The target is the antitoxin Xre/MbcA/ParS-like toxin-binding domain-containing protein of Chitinophaga cymbidii, possibly a single domain of it.

Target sequence: MEILNHVDKRISKDQLVELKDVICLSYQEIAELLDLTDRTLYLKKSGEVFSVSVSDHLYSLAYLYSSVYRAFMNKARADKWMRRPSKAFRNKTPLALCNTNIGMLAVEEELKRLKMGIY

Starting minibinder sequence: MKEEEKEELKKELKEVRKEEEKILKKAEEEMKKGGPKSFREVFSLLLSNMAKEVKLEKKLEKQ

Structure prediction before any mutation:
């Protein structure tokens, strides 16, 4: 991925906090998705940036939630869907799958089916 | 809330959702061309737009 060498891909703690608040996650929840501790996130200074790997994860998470909000056109219903266990995910929530890139892709695929299956 | 104000909020929400779609499409295109000027800028624009959407939805729900 040569594109990464020409783009500032590092997300700041301030942006993580903004994302967390917009999508209504606790510090504990977003830390778990990033495979970090609450303490690690808390101790990071304002303006400090995350690794490229963590930053890519945050971007993917924001992208996913934006897509979910647009699909439901209602934040409350979108948030509820993200937290509801589903047989499609072997009784895990869509949010629980967002700790990996593969999991987030699975959530996007299911979201895509919902948009088409409204028929 | 007055009916006229409610209709203006609905119009604003539609515009915010359209803008969000444009941001995502632009980001995808720029990633193919070697990436945007600043990935942090794209991320910041997306978050700002999502925050506006949330505020507008909350105002409409209070009615």
């Amino acid at each position: 991925m040569e594109i990464l060498n020409h783009v500032d891909k590092r997300i700041s703690k301030d942006q993580l906090v903004e994302l967390k608040d917009v999508i209504c996650l606790s510090y504990q929840e977003i830390a778990e998705l990033l495979d970090l501790t609450d303490r690690t996130l808390y101790l990071k200074k304002s303006g400090e940036v995350f690794s490229v790997s963590v930053s890519d994860h945050l971007y993917s998470l924001a992208y996913l939630y934006s897509s979910v909000y647009r699909a439901f056109m209602n934040k409350a219903r979108a948030d509820k869907w993200m937290r509801r266990p589903s047989k499609a995910f072997r009784n895990k929530t869509p949010l629980a799958l967002c700790n990996t890139n593969i999991g987030m892709l699975a959530v996007e695929e299911e979201l895509k089916r919902l948009k088409m299956g409204i028929y | 809330m007055k009916e006229e104000e409610k209709e203006e909020l609905k119009k604003e929400l539609k515009e915010v959702r359209k803008e969000e779609e444009k941001i995502l499409k632009k980001a995808e295109e720029e990633m193919k061309k070697g990436g945007p000027k600043s990935f942090r800028e794209v991320f910041s624009l997306l978050l700002s737009n999502m925050a506006k959407e949330v505020k507008l939805e909350k105002k409409l729900e209070k009615q």

Nothing here is measured in a laboratory: every structure and every effect on binding is a computer prediction.

The first design carries R40Y, which replaces a positive side chain in the binder's second helix with an aromatic one. The parent sequence, meaning the best so far, cannot be placed reliably on the target, so R40 has no known partners. With R40Y, predicted binding drops. The variant's position is also uncertain, and the mutation is discarded.

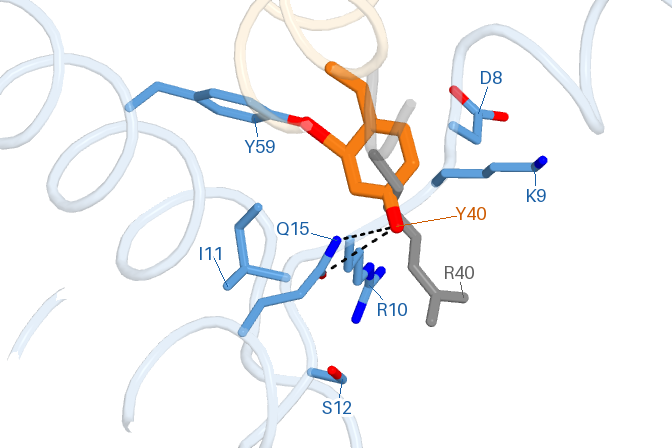
R40Y near target D8, Q15 and Y59, with the old side chain in gray, the new one in orange and the target's residues in blue. Here and below, any dashes link polar atoms that lie close in one sampled model; the description keeps to bonds found in a majority of the models.

The second design combines E21A in the first helix with S48E and E53Q in the second, removing two acidic groups and adding another. Following these mutations, the binder is predicted to bind less tightly. It still lacks a dependable orientation, so contacts offer no explanation, and the parent stays.

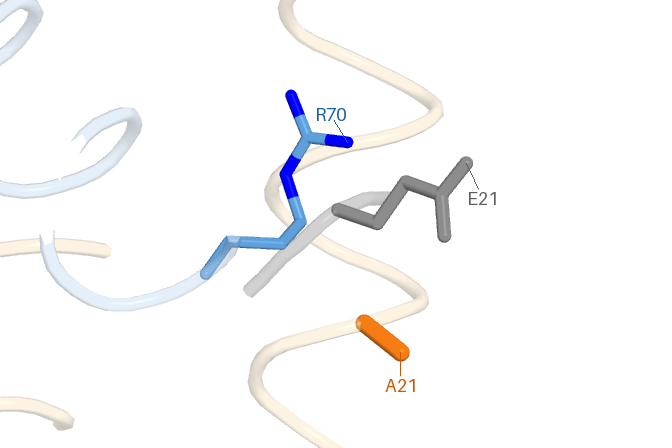
E21A beside target R70.

Next, L24I reshapes a hydrophobic side chain in the first helix, while M50Q makes one in the second helix polar. This variant is predicted to bind less avidly than the parent. Its placement remains unresolved, and the pair is set aside.

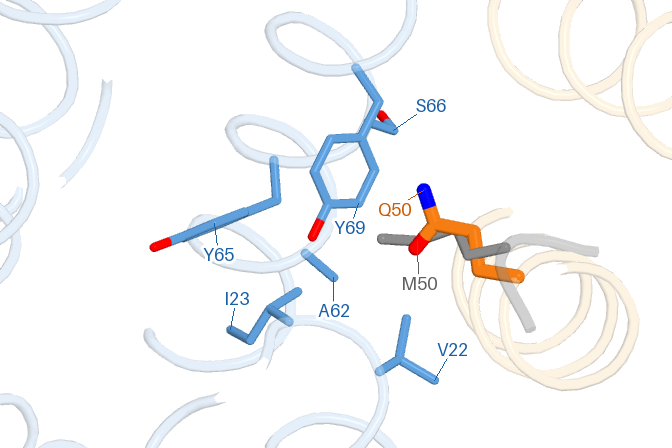
M50Q among target V22, I23, Y65, S66 and Y69.

In the second helix, R40K keeps a positive charge and L46F supplies a rigid ring. Once both are introduced, the design becomes a weaker binder in the prediction. No trustworthy interface emerges to show which mutation is responsible, and neither is kept.

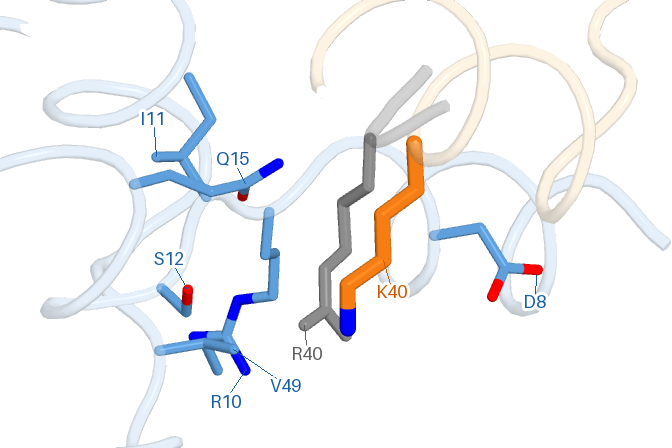
R40K near target D8, R10 and Q15.

L24I is now made alone, moving the side chain's branch closer to the backbone. The modelled interaction is essentially undisturbed, though still poorly defined, and the parent is retained. This suggests that the earlier pair's loss owes more to M50Q.

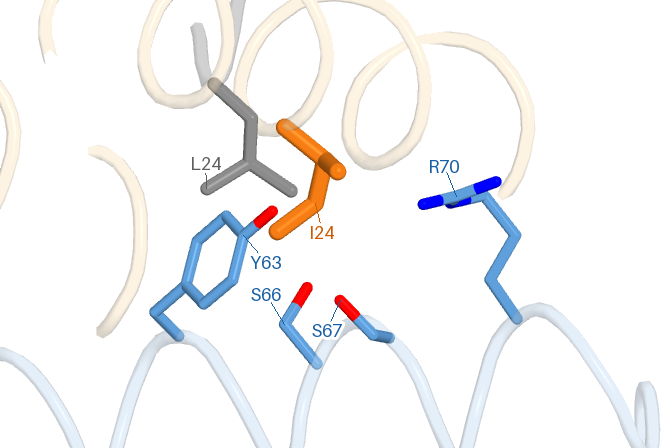
L24I beside target Y63, S66, S67 and R70.

F39W, F43V and M50F redistribute hydrophobic bulk along the second helix, enlarging two side chains and shrinking the one between them. Computed binding falls. With no settled binding mode, the loss cannot be traced to particular contacts, and the parent stands.

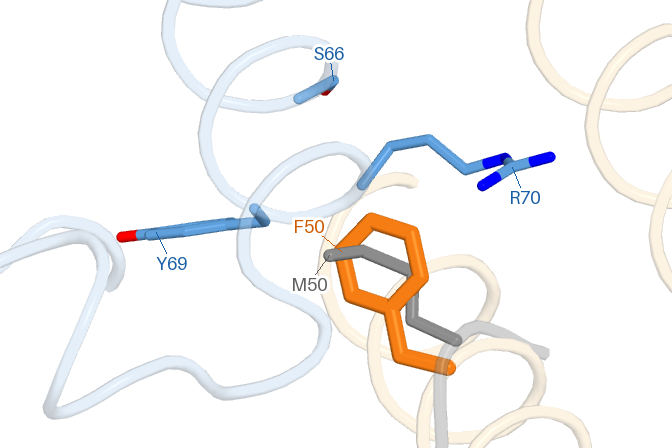
M50F near target S66, Y69 and R70, with the old binder laid onto the new pose.

L24K and F43S exchange a hydrophobic residue on each helix for a charged or polar one. Following the exchange, the binder is predicted to hold the target less tightly and is not carried forward. Lost nonpolar surface is a plausible cause, although the structure is too uncertain to confirm it.

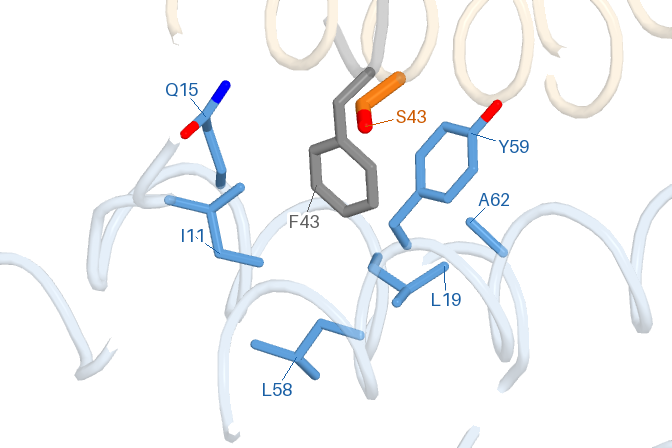
F43S among target I11, L19, L58, Y59 and A62.

R40Q, L47A and M50V remove a charge and shorten two hydrophobic side chains in the second helix. The variant is expected to bind less avidly than the parent. Again there are no reliable contacts to interpret, and the mutations are dropped.

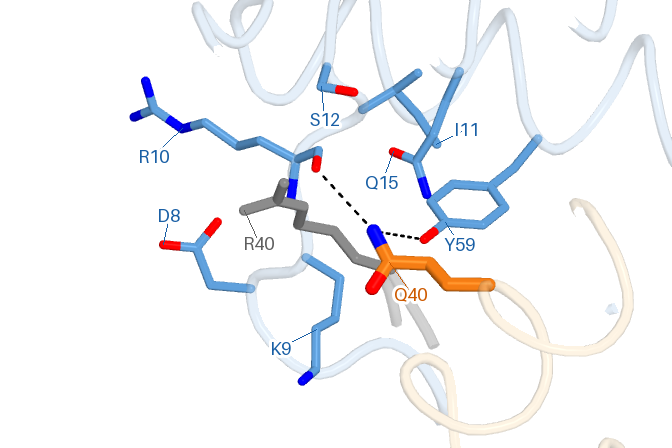
R40Q near target D8, K9, Q15 and Y59.

L46M replaces a branched side chain in the second helix, so far without defined partners, with an unbranched one. Once it is introduced, the design is predicted to be a far tighter binder, and it becomes the parent sequence. The complex now has a credible arrangement, with M46 resting against Y59, A62 and Y63 on a target helix. Flexible methionine may fit around these tyrosines better than leucine or the phenylalanine tried alongside R40K.

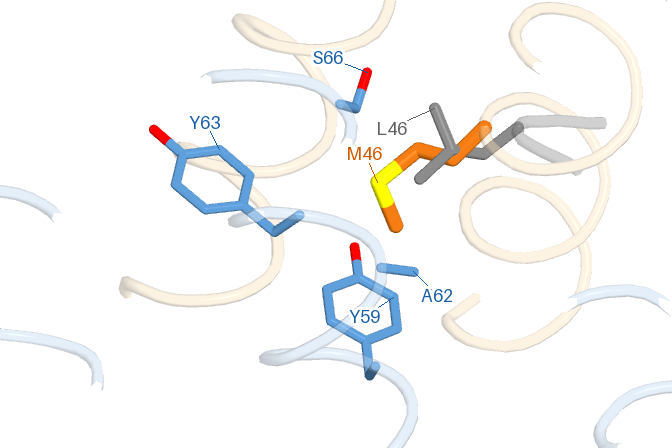
L46M among target Y59, A62, Y63 and S66.

A27G removes the methyl group with which the binder's first helix touches target Y59 and Y63. The predicted interaction is severely undermined, so alanine stays. G27 makes a backbone hydrogen bond to Y59 but loses the packing against both tyrosines. That small nonpolar contact probably matters, and glycine also tends to destabilize helices.

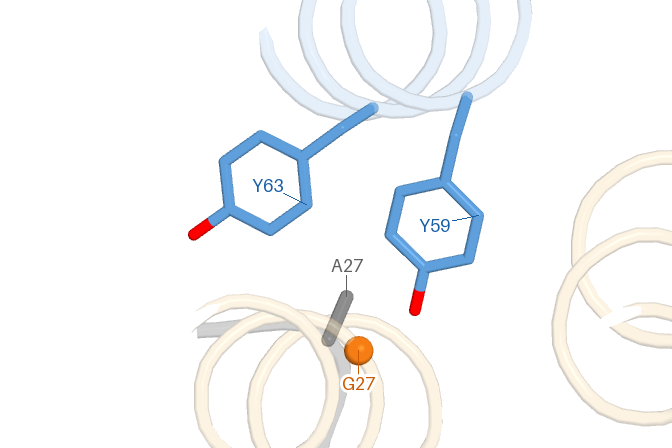
A27G beside target Y59 and Y63.

E57Q neutralizes a second-helix glutamate that lies against target N74 and hydrogen-bonds to the backbone of K75. Modelled binding drops sharply, and the parent is kept. Q57 preserves both contacts, and binder M50 even gains one with target I23, so the contacts do not explain the result. One possibility is that the negative charge is valuable near K75.

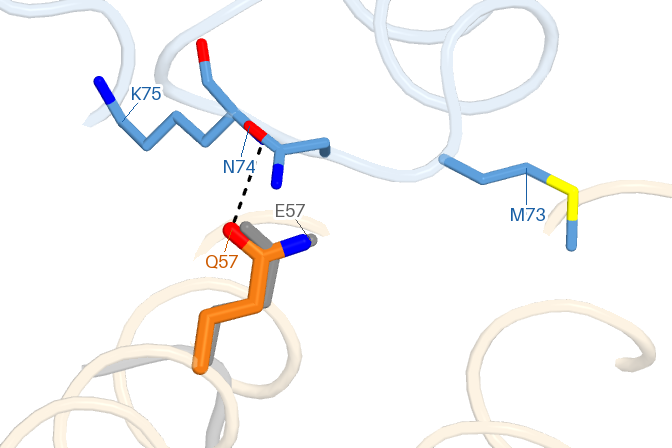
E57Q beside target M73, N74 and K75.

The next design makes E20Q, P36G and F39A. In the first helix, E20 hydrogen-bonds to target S66 and leans on R70. P36, in the loop, has no lasting partner, while F39 in the second helix contacts target K9, I11, S55, D56 and Y59. Following these mutations, the binder is expected to bind more tightly, and all three pass into the parent sequence.

Q20 keeps the glutamate's contacts, G36 grazes K9, and A39 retains only K9. Elsewhere, binder M31 reaches target S60 and the backbone of G34 hydrogen-bonds to K9, while V42 leaves Y59. A more flexible loop with less bulk beside it may let the helices settle differently, but no single mutation can be credited.

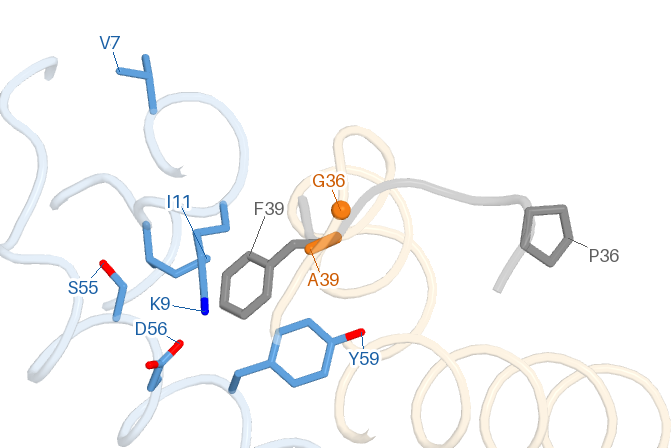
F39A and P36G near target K9, I11, D56 and Y59.

M31Y and G35K enlarge two binder residues. M31, in the first helix, sits against target Y59, S60 and Y63, and G35 in the loop just brushes K9. The variant is predicted to bind much less avidly, and the parent is unchanged. Y31 keeps only Y59, and K35 finds no stable partner. Binder G34 and A39 lose target K9, and the salt bridge from binder E21 to target R70 breaks. The ring may fit poorly, or the new lysine may be repelled by K9; this design cannot separate the two.

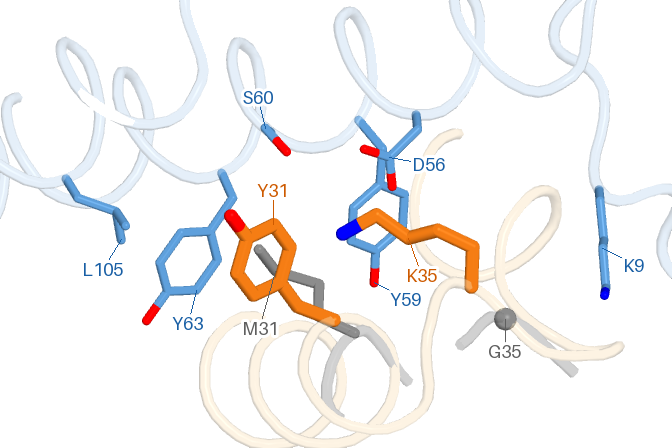
M31Y and G35K near target K9, Y59, S60 and Y63.

R17F and V54D alter one residue on each helix. R17 lies against target M73 and hydrogen-bonds to its backbone, while V54 touches target K75. Once both are introduced, the design becomes a tighter binder in the model and takes over as parent.

F17 packs against R70 and M73 and makes a backbone hydrogen bond to R70, while D54 stays against K75. Binder L24 gains target S67, and M50 gains I23 and Y65, although Q20 loses its hydrogen bond to S66 and A39 leaves K9. Removing a positive charge near R70 and adding a negative one near K75 could both help, though D54 forms no evident salt bridge.

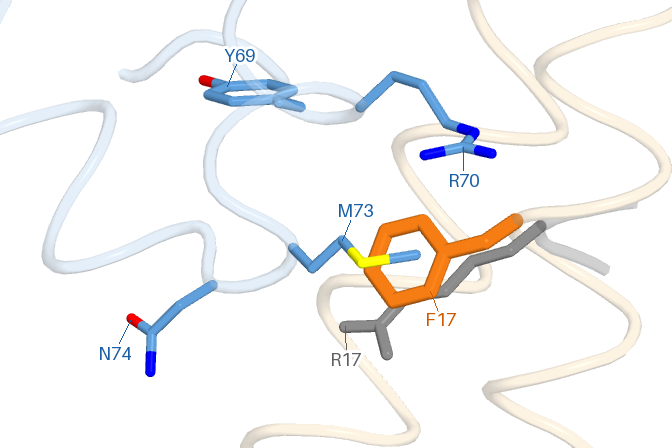
R17F beside target Y69, R70, M73 and N74.

Q20K puts a positive charge on a first-helix residue that rests against target R70. The computed interaction is about as strong as before, and the parent keeps Q20. K20 still lies along R70, and binder E28 gains a hydrogen bond to target Y63, while F17 loses its hydrogen bond to R70 and L24 loses S67. Glutamate, glutamine and lysine all make the R70 contact, suggesting that it depends more on a long side chain than on charge.

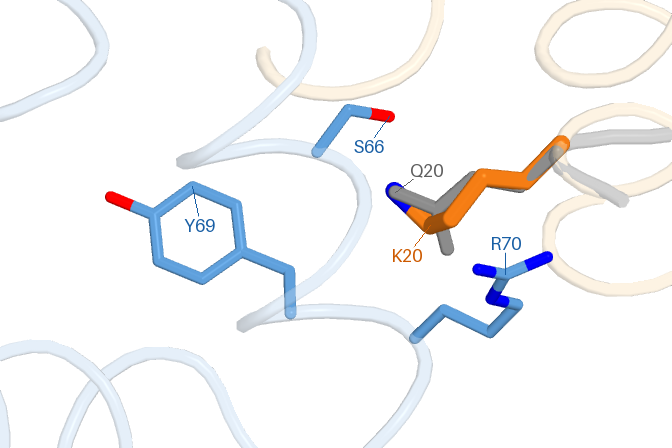
Q20K beside target S66, Y69 and R70.

F17R, L24F and E30A all fall in the first helix. F17 contacts target R70 and M73, L24 nestles among Y63, S66, S67 and R70, and E30 scarcely reaches Y59. Predicted binding falls steeply, and the parent stands.

R17 returns to its contacts with M73 alone, F24 loses S66, and A30 remains marginal. Binder A27 trades packing on target Y59 for a backbone hydrogen bond, and A39 now touches Y59. Binder R40 loses its hydrogen bond to target Q15, and M50 leaves I23. Renewed positive charge near R70 or excess bulk at position 24 may shift the binder, but neither is tested alone.

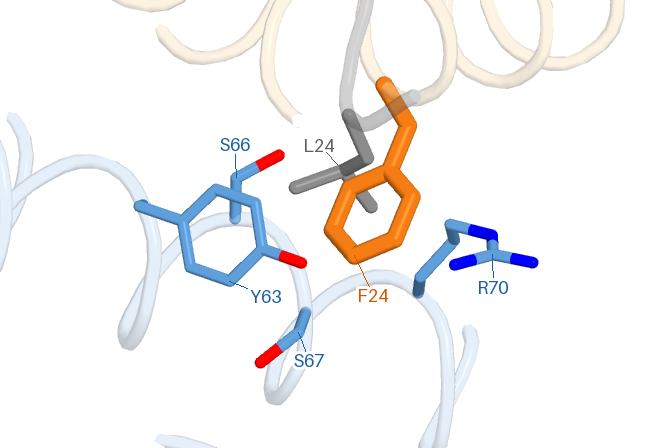
L24F among target Y63, S66, S67 and R70.

The best design carries R17F, E20Q, P36G, F39A, L46M and V54D. It has a confidently modelled interface and is predicted to bind far better than the start.

Final sequence: MKEEEKEELKKELKEVFKEQEKILKKAEEEMKKGGGKSAREVFSLMLSNMAKEDKLEKKLEKQ

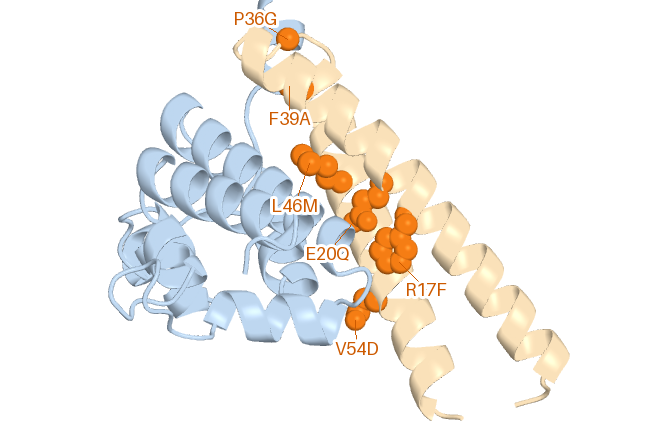
The final complex, with the target in pale blue, the binder in pale orange and the side chains that differ from the start as orange spheres.

The predictions favor a closely fitted nonpolar surface over the target's Y59, A62 and Y63. The clearest evidence supports flexible methionine at binder position 46 and small alanine at 27, with L24 and M31 packing alongside. Binder F43, L47 and M50 extend this hydrophobic surface toward target I11, L19, V22 and I23, while R40 hydrogen-bonds to Q15.

Around the target's basic residues, the predictions favor acidic or nonpolar partners: binder E21 and F17 at R70, and E53, D54 and especially E57 at K75. Position 20 appears tolerant, and the large ring at 39 seems dispensable when accompanied by E20Q and P36G.

The predictions most clearly disfavor glycine at 27 and glutamine at 57. Aromatic rings at 24 or 31, lysine at 35 and replacements for F43 or M50 also warrant caution, although each is tested only in combination, and those at 43 and 50 only before the binder has a defined position on the target.